A tyrosine on a surface loop marked the chosen site on the target, glyoxalase. Near it lay a set of largely hydrophobic strand residues and a helix bearing two phenylalanines.

Target sequence: MFVNLPVESLPRSVAFFTALGFQFNPVYTDENATCLILGENIFAMLLVKPFFQGFSHKPVCDTASAAETITALAVDSRDEVDALIDKARAAGAQISSEAKDDGFMYQHGFADLDGRLWEIFHSSGTPG

Starting minibinder, 63 residues: SEREAVRRVMDEVRRETGGDPFAVMAVRLLAAAIQRNPDRDEFTLGPYRLVRRDGDLYLERIQ

Predicted starting complex, target first:
């Protein structure tokens, strides 16, 4: 799966997601684009806004002031939720006021440097 | 037509790469960019360059 995401500054986004511990596909990386690896067969093509705008007659969405999507990432423990949120905070993300703990589900969110919403969660009650 | 040229370019990248999803996605983005920008004759993404030359499209490997 590939999702194409416009970004204001590719170097800024690369630094941010690198600080969170994500990796990129270096073969598909240049001044206009990079391939962020989110998981097995889950990729985001981060594209500078002028390049992304070339694919659509619609204006590029202003995610600094409006929500369109929330990307939810599953991690293996509560500690991994907290660790990733701490890295996002250190890298300049806007963090939600507190984590949500429903016992079965532990989750915490942030807005990245383009204002896109992410949610990091751990679910601990599923048999099997 | 340019639509037919894009089809040929997409068939080429699928054939040459065995349908590699990164290569297909990259060349798909290049095809979309060149079709939307009639005043630009070249776009590059990763190892690929798509060039409009003499009314036709050419896919080049640059890495």
């Amino acid at each position: 799966m590939f999702v194409n995401l416009p970004v204001e500054s590719l170097p800024r986004s690369v630094a941010f997601f690198t600080a969170l511990g994500f990796q990129f596909n270096p073969v598909y990386t240049d001044e206009n684009a990079t391939c962020l690896i989110l998981g097995e067969n889950i990729f985001a093509m981060l594209l500078v806004k002028p390049f992304f705008q070339g694919f659509s007659h619609k204006p590029v969405c202003d995610t600094a002031s409006a929500a369109e999507t929330i990307t939810a990432l599953a991690v293996d423990s509560r500690d991994e939720v907290d660790a990733l949120i701490d890295k996002a905070r250190a890298a300049g993300a806007q963090i939600s006021s507190e984590a949500k703990d429903d016992g079965f589900m532990y989750q915490h969110g942030f807005a990245d440097l383009d204002g896109r919403l992410w949610e990091i969660f751990h679910s601990s009650g599923t048999p099997g | 037509s340019e639509r037919e040229a894009v089809r040929r370019v997409m068939d080429e990248v699928r054939r040459e790469t065995g349908g590699d999803p990164f290569a297909v996605m990259a060349v798909r983005l290049l095809a979309a960019a060149i079709q939307r920008n009639p005043d630009r004759d070249e776009f590059t993404l990763g190892p690929y360059r798509l060039v409009r030359r003499d009314g036709d499209l050419y896919l080049e490997r640059i890495q």

Every structure and every effect on binding described here was computed, not measured.

The binder approached mainly through its second helix. Its F22 and A26, with P47 from a loop, lay against that target tyrosine, Y28, while its L29 and A32 met target F55. Each swap was made in the best design so far, called the parent, and judged against it.

The first design, A32L in helix 2, scored level with the parent. Alanine already rested on target F55, and the larger leucine found no further partner. Alanine stayed.

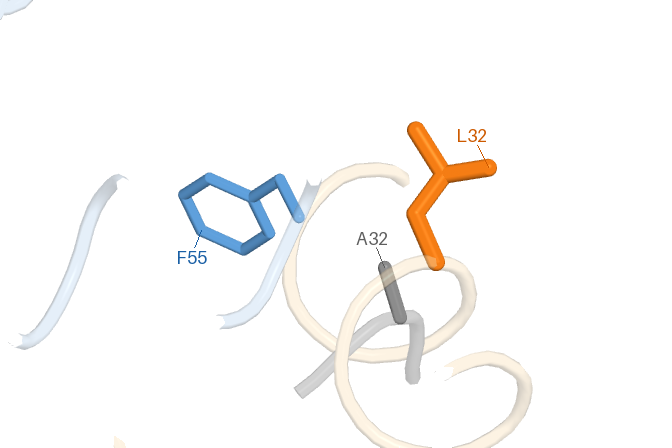
A32L beside target F55, with the old side chain in gray, the new one in orange and the target in blue. Dashes in these pictures mark polar contacts in a single prediction; the text follows the consensus of the predictions, so the two can differ.

With P21R, at the start of helix 2, computed binding hardly moved. Arginine preserved proline's contact with target F2, reached F43 and hydrogen-bonded to N41. The cost of ordering a long, charged side chain may have offset these additions, and the swap was not kept.

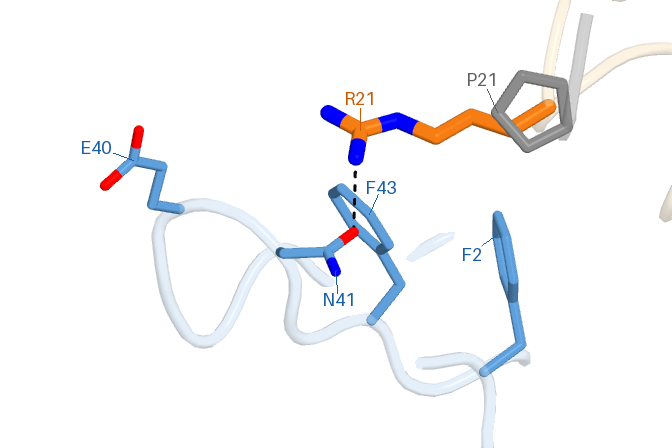
P21R with target F2, E40, N41 and F43.

R36L, at the other end of the helix, came out even in the prediction. Arginine had lain against target G54, S56 and H57, whereas leucine met G54, F55 and H57. The trade appeared neutral, so arginine remained.

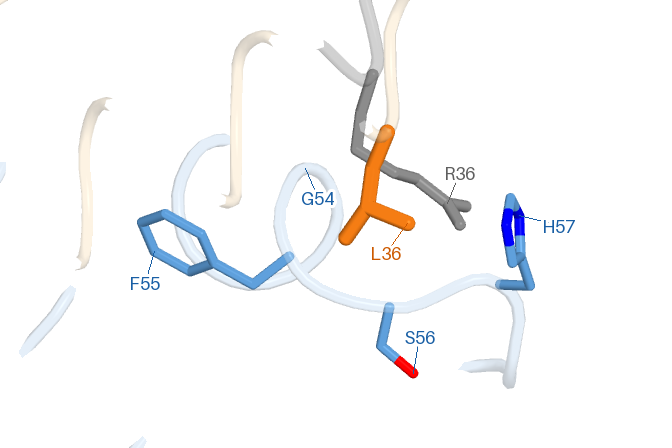
R36L with target G54, F55, S56 and H57.

The helix 2 swap A23M scored below the parent and was dropped. Alanine had hydrogen-bonded to target Y28 through its backbone. The methionine design could not be placed reliably on the target, so crowding near the tyrosine was only a guess at the cause.

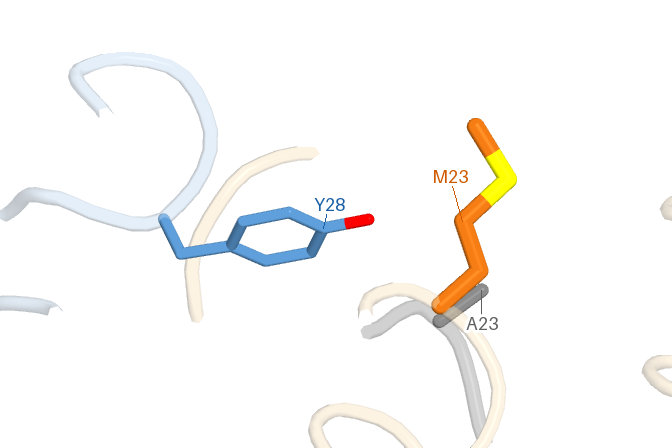
A23M near target Y28.

Computed binding went up with A33L, also in helix 2. Alanine had only grazed target F51 and F55, but leucine settled against both rings and G54, probably filling a hydrophobic gap beside the target helix. Binder M25 also gained contact with target M45, and binder R36 formed a hydrogen bond to the backbone of target F55. This design became the parent.

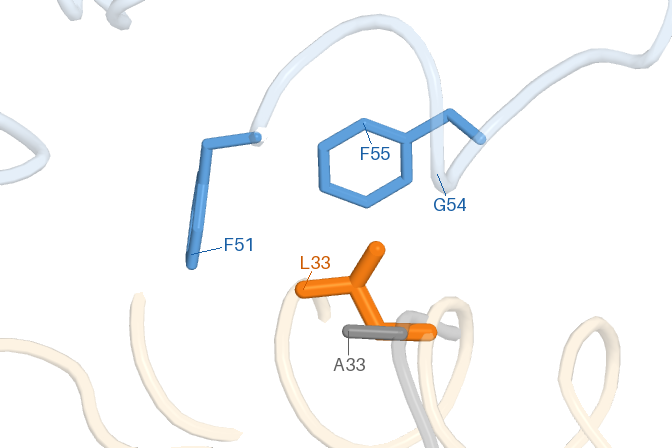
A33L with target F51, G54 and F55.

One helical turn earlier, L29F made the design less likely to bind, by the model. Leucine had touched target F55, and phenylalanine added N4, M45 and L47, while binder R36 gained a hydrogen bond to target H57. These contacts did not explain the decline, though a rigid ring may have fitted awkwardly. The swap was discarded.

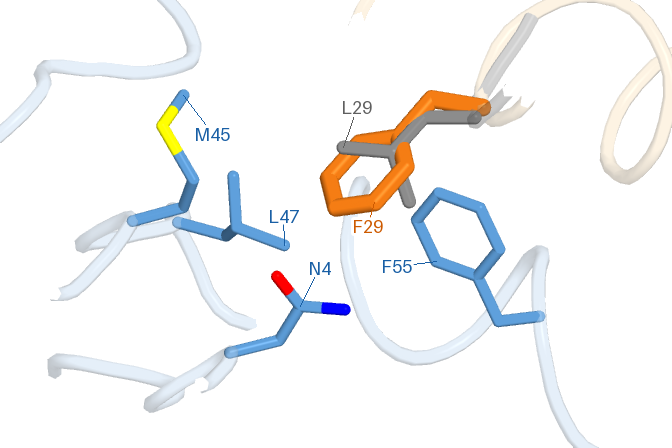
L29F with target N4, M45, L47 and F55.

D20L, in the loop before helix 2, came out behind in the prediction. Aspartate only brushed target Y28 in this parent, as did leucine, and binder M25 lost its contact with target M45. Aspartate often stabilizes the start of a helix and tolerates solvent better than leucine, either of which might have mattered. It was retained.

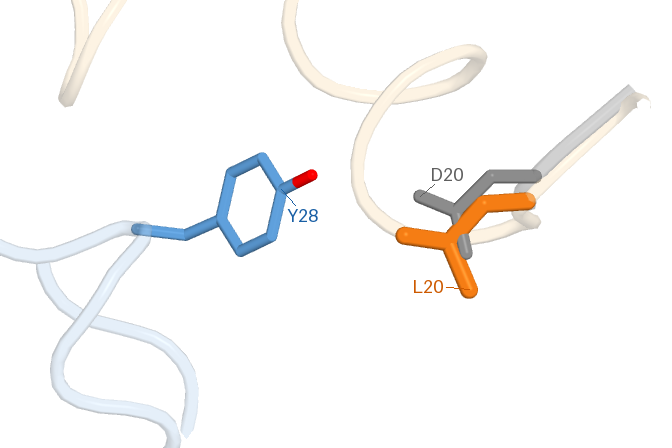
D20L near target Y28.

P21Q scored above the parent. Glutamine kept the contact with target F2 and added a hydrogen bond to N41. Arginine had bonded to the same residue without benefit, albeit in an earlier parent, so the bond alone was an incomplete explanation. A shorter, neutral side chain perhaps supplied it at less cost. The parent was now P21Q/A33L.

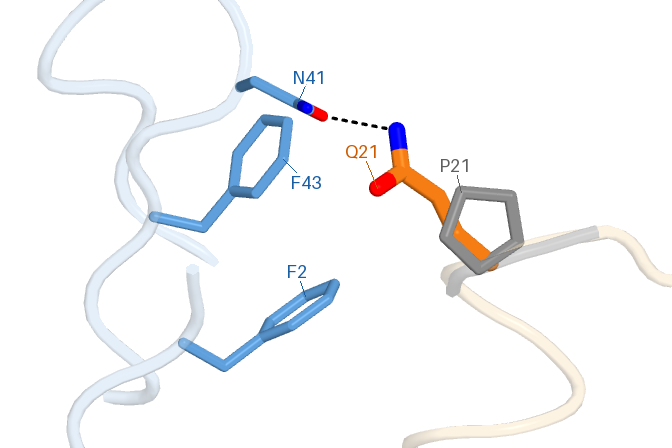
P21Q with target F2, N41 and F43.

L29M came out ahead in the prediction. Methionine held on to target F55 and extended to L47. Since phenylalanine had also reached L47, the likely distinction was fit: a slender, flexible chain can adapt to a hydrophobic surface where a ring cannot. P21Q/L29M/A33L was carried forward.

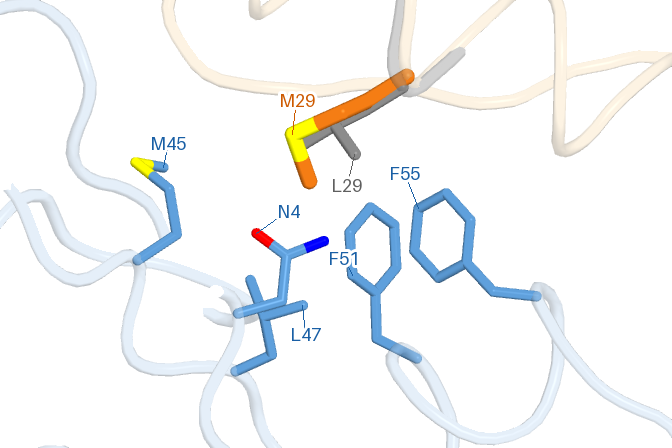
L29M with target N4, M45, L47, F51 and F55.

D54R reversed a charge in a binder loop and left computed binding about the same. Neither side chain made lasting contact with the target, and the parent stood.

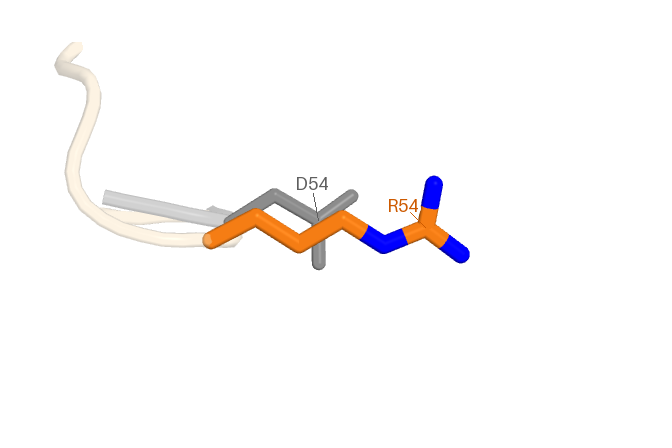
D54R, with no target residue close enough to show.

V51T, in the binder's second strand, scored alongside the parent. Threonine resembles valine in shape, and neither engaged the target consistently, so the added hydroxyl presumably had little to offer. Valine stayed.

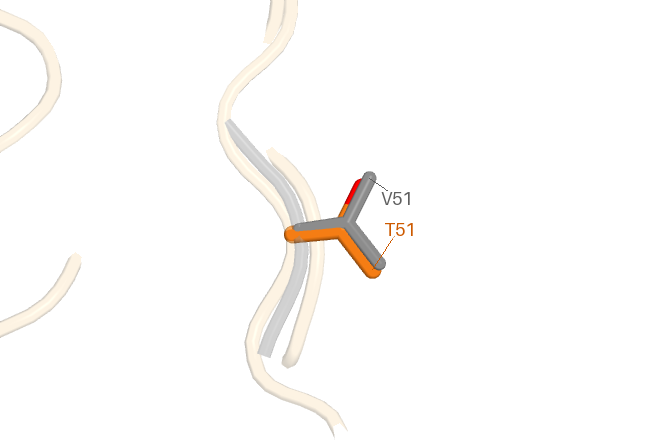
V51T, with no target residue within drawing range.

Computed binding went down sharply with the loop swap P47S. Proline had nestled against target V27 and Y28, whereas serine scarcely reached V27 and lost Y28. Removing the ring took away nonpolar surface and may also have loosened the loop. A new contact between binder M29 and target M45 did not compensate, and proline was kept.

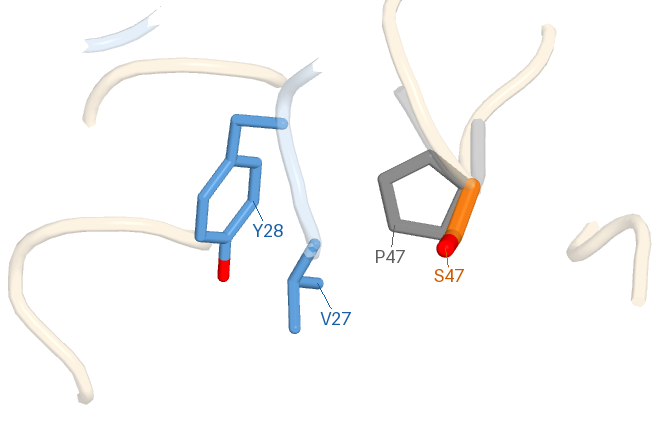
P47S with target V27 and Y28.

A31V left the design about as likely to bind, by the model. Although this position belonged to helix 2, neither alanine nor valine had a stable partner on the target. The swap was not adopted.

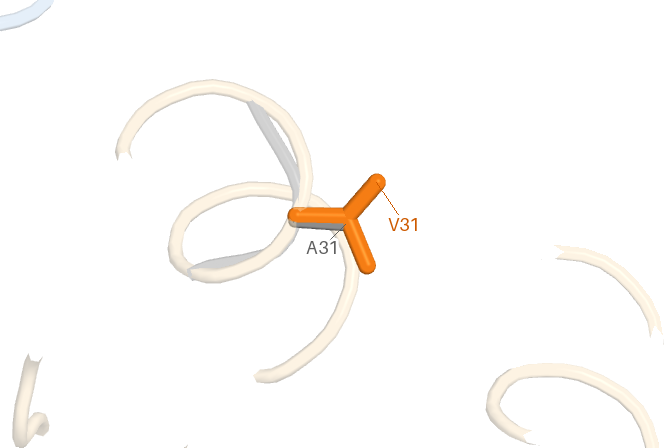
A31V, with no target residue near enough to appear.

M25V, in the same helix, tied with the parent in the prediction. Methionine had touched target F2 and M45, and the shorter valine touched only F2, suggesting that the M45 contact was dispensable. The parent was unchanged.

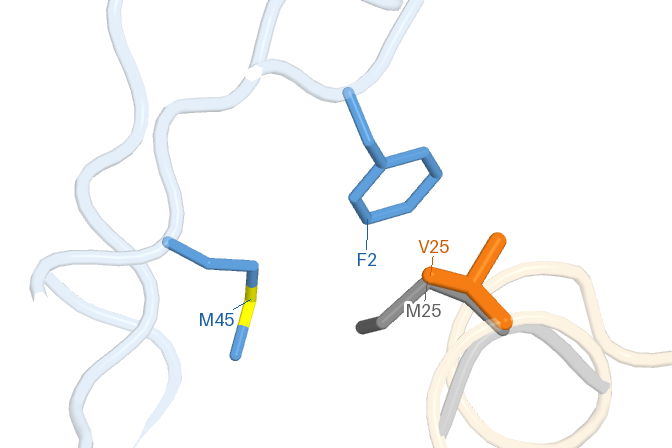
M25V with target F2 and M45.

L33W scored far below the parent. Tryptophan met target F51, G54 and F55, just as leucine had, and even hydrogen-bonded to the backbone of F51. The contacts alone did not account for the fall. Taken together, alanine, leucine and tryptophan suggested a space of limited size, underfilled by the first and overfilled by the last. Leucine remained.

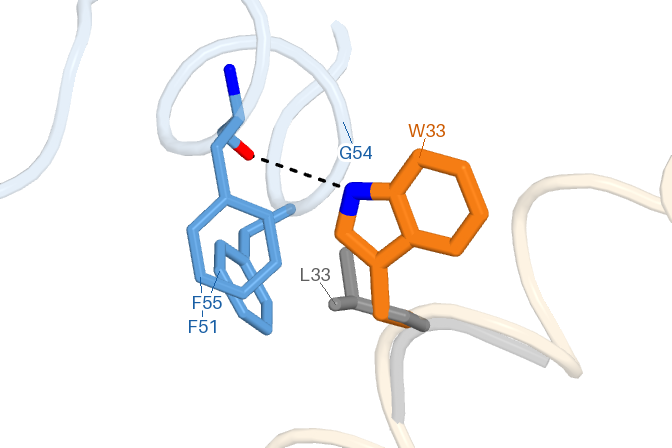
L33W with target F51, G54 and F55.

With A26N in helix 2, the design became much less likely to bind, by the model. Both side chains lay against target Y28, which now also gained a hydrogen bond from binder D20 and a contact with binder A23. Asparagine itself showed no hydrogen bond to the target, so a larger, polar group may have been buried without a partner. The swap was rejected.

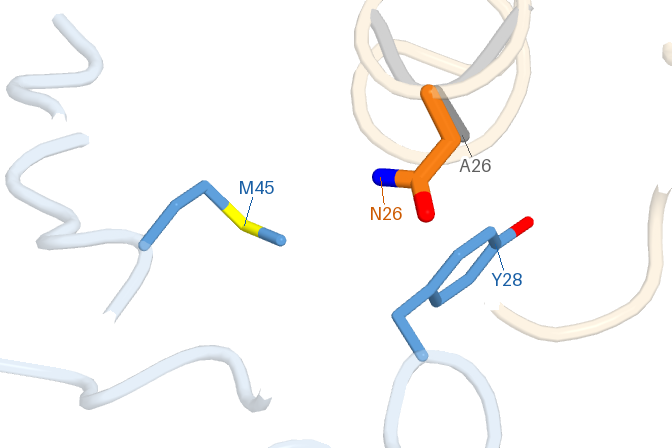
A26N with target Y28 and M45.

F22Q, early in helix 2, came out far behind in the prediction. Phenylalanine had sat among target F2, N25, Y28, C35 and F43. Glutamine lost C35, kept the others and hydrogen-bonded to N25. Its polar amide was probably a poor substitute for a broad ring in such aromatic surroundings, and phenylalanine stayed.

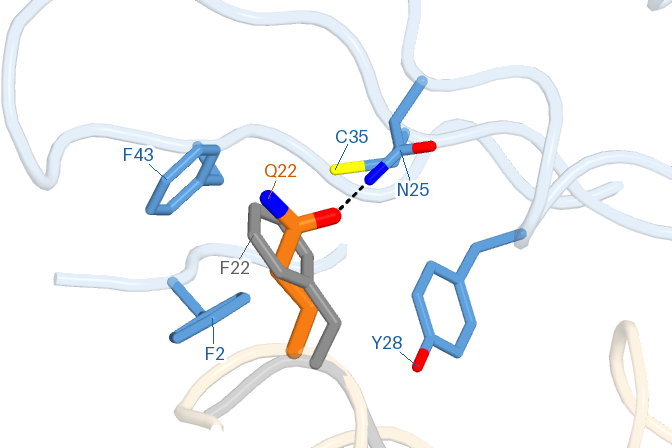
F22Q with target F2, N25, Y28, C35 and F43.

The best design overall was P21Q/L29M/A33L. It scored far above the starting binder, and its interface was predicted with confidence.

Final sequence: SEREAVRRVMDEVRRETGGDQFAVMAVRMLAALIQRNPDRDEFTLGPYRLVRRDGDLYLERIQ

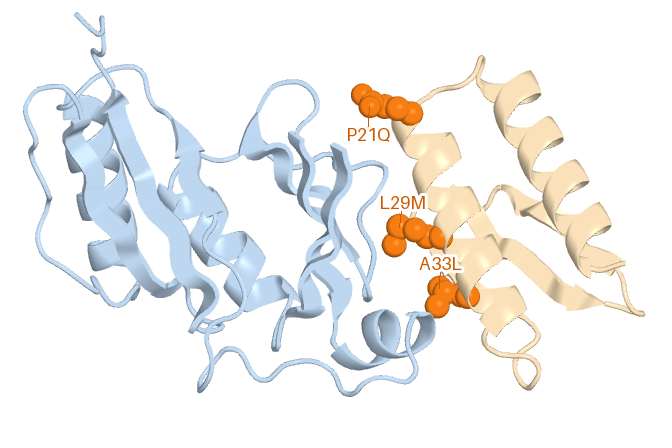
The final complex, with the target in pale blue, the binder in pale orange and the P21Q/L29M/A33L side chains as orange spheres.

The predictions favored a binder that covered two nonpolar regions of this target. Around target Y28, they called for an aromatic ring at binder position 22, small alanines at 23 and 26, and proline at 47, with aspartate preferred to leucine at neighboring 20. Toward target L47, F51 and F55, they favored medium-sized, nonaromatic hydrophobic side chains: methionine at binder position 29 and leucine at 33. At binder position 21, a neutral glutamine able to bond to target N41 did best.

The swaps to avoid, by the model, were polar replacements at binder positions 22, 26 and 47, a long side chain at 23, and bulky rings at 29 and 33. Several of these added contacts or hydrogen bonds and still lowered computed binding, which suggested that this target rewarded a side chain chiefly when its size and polarity matched the space.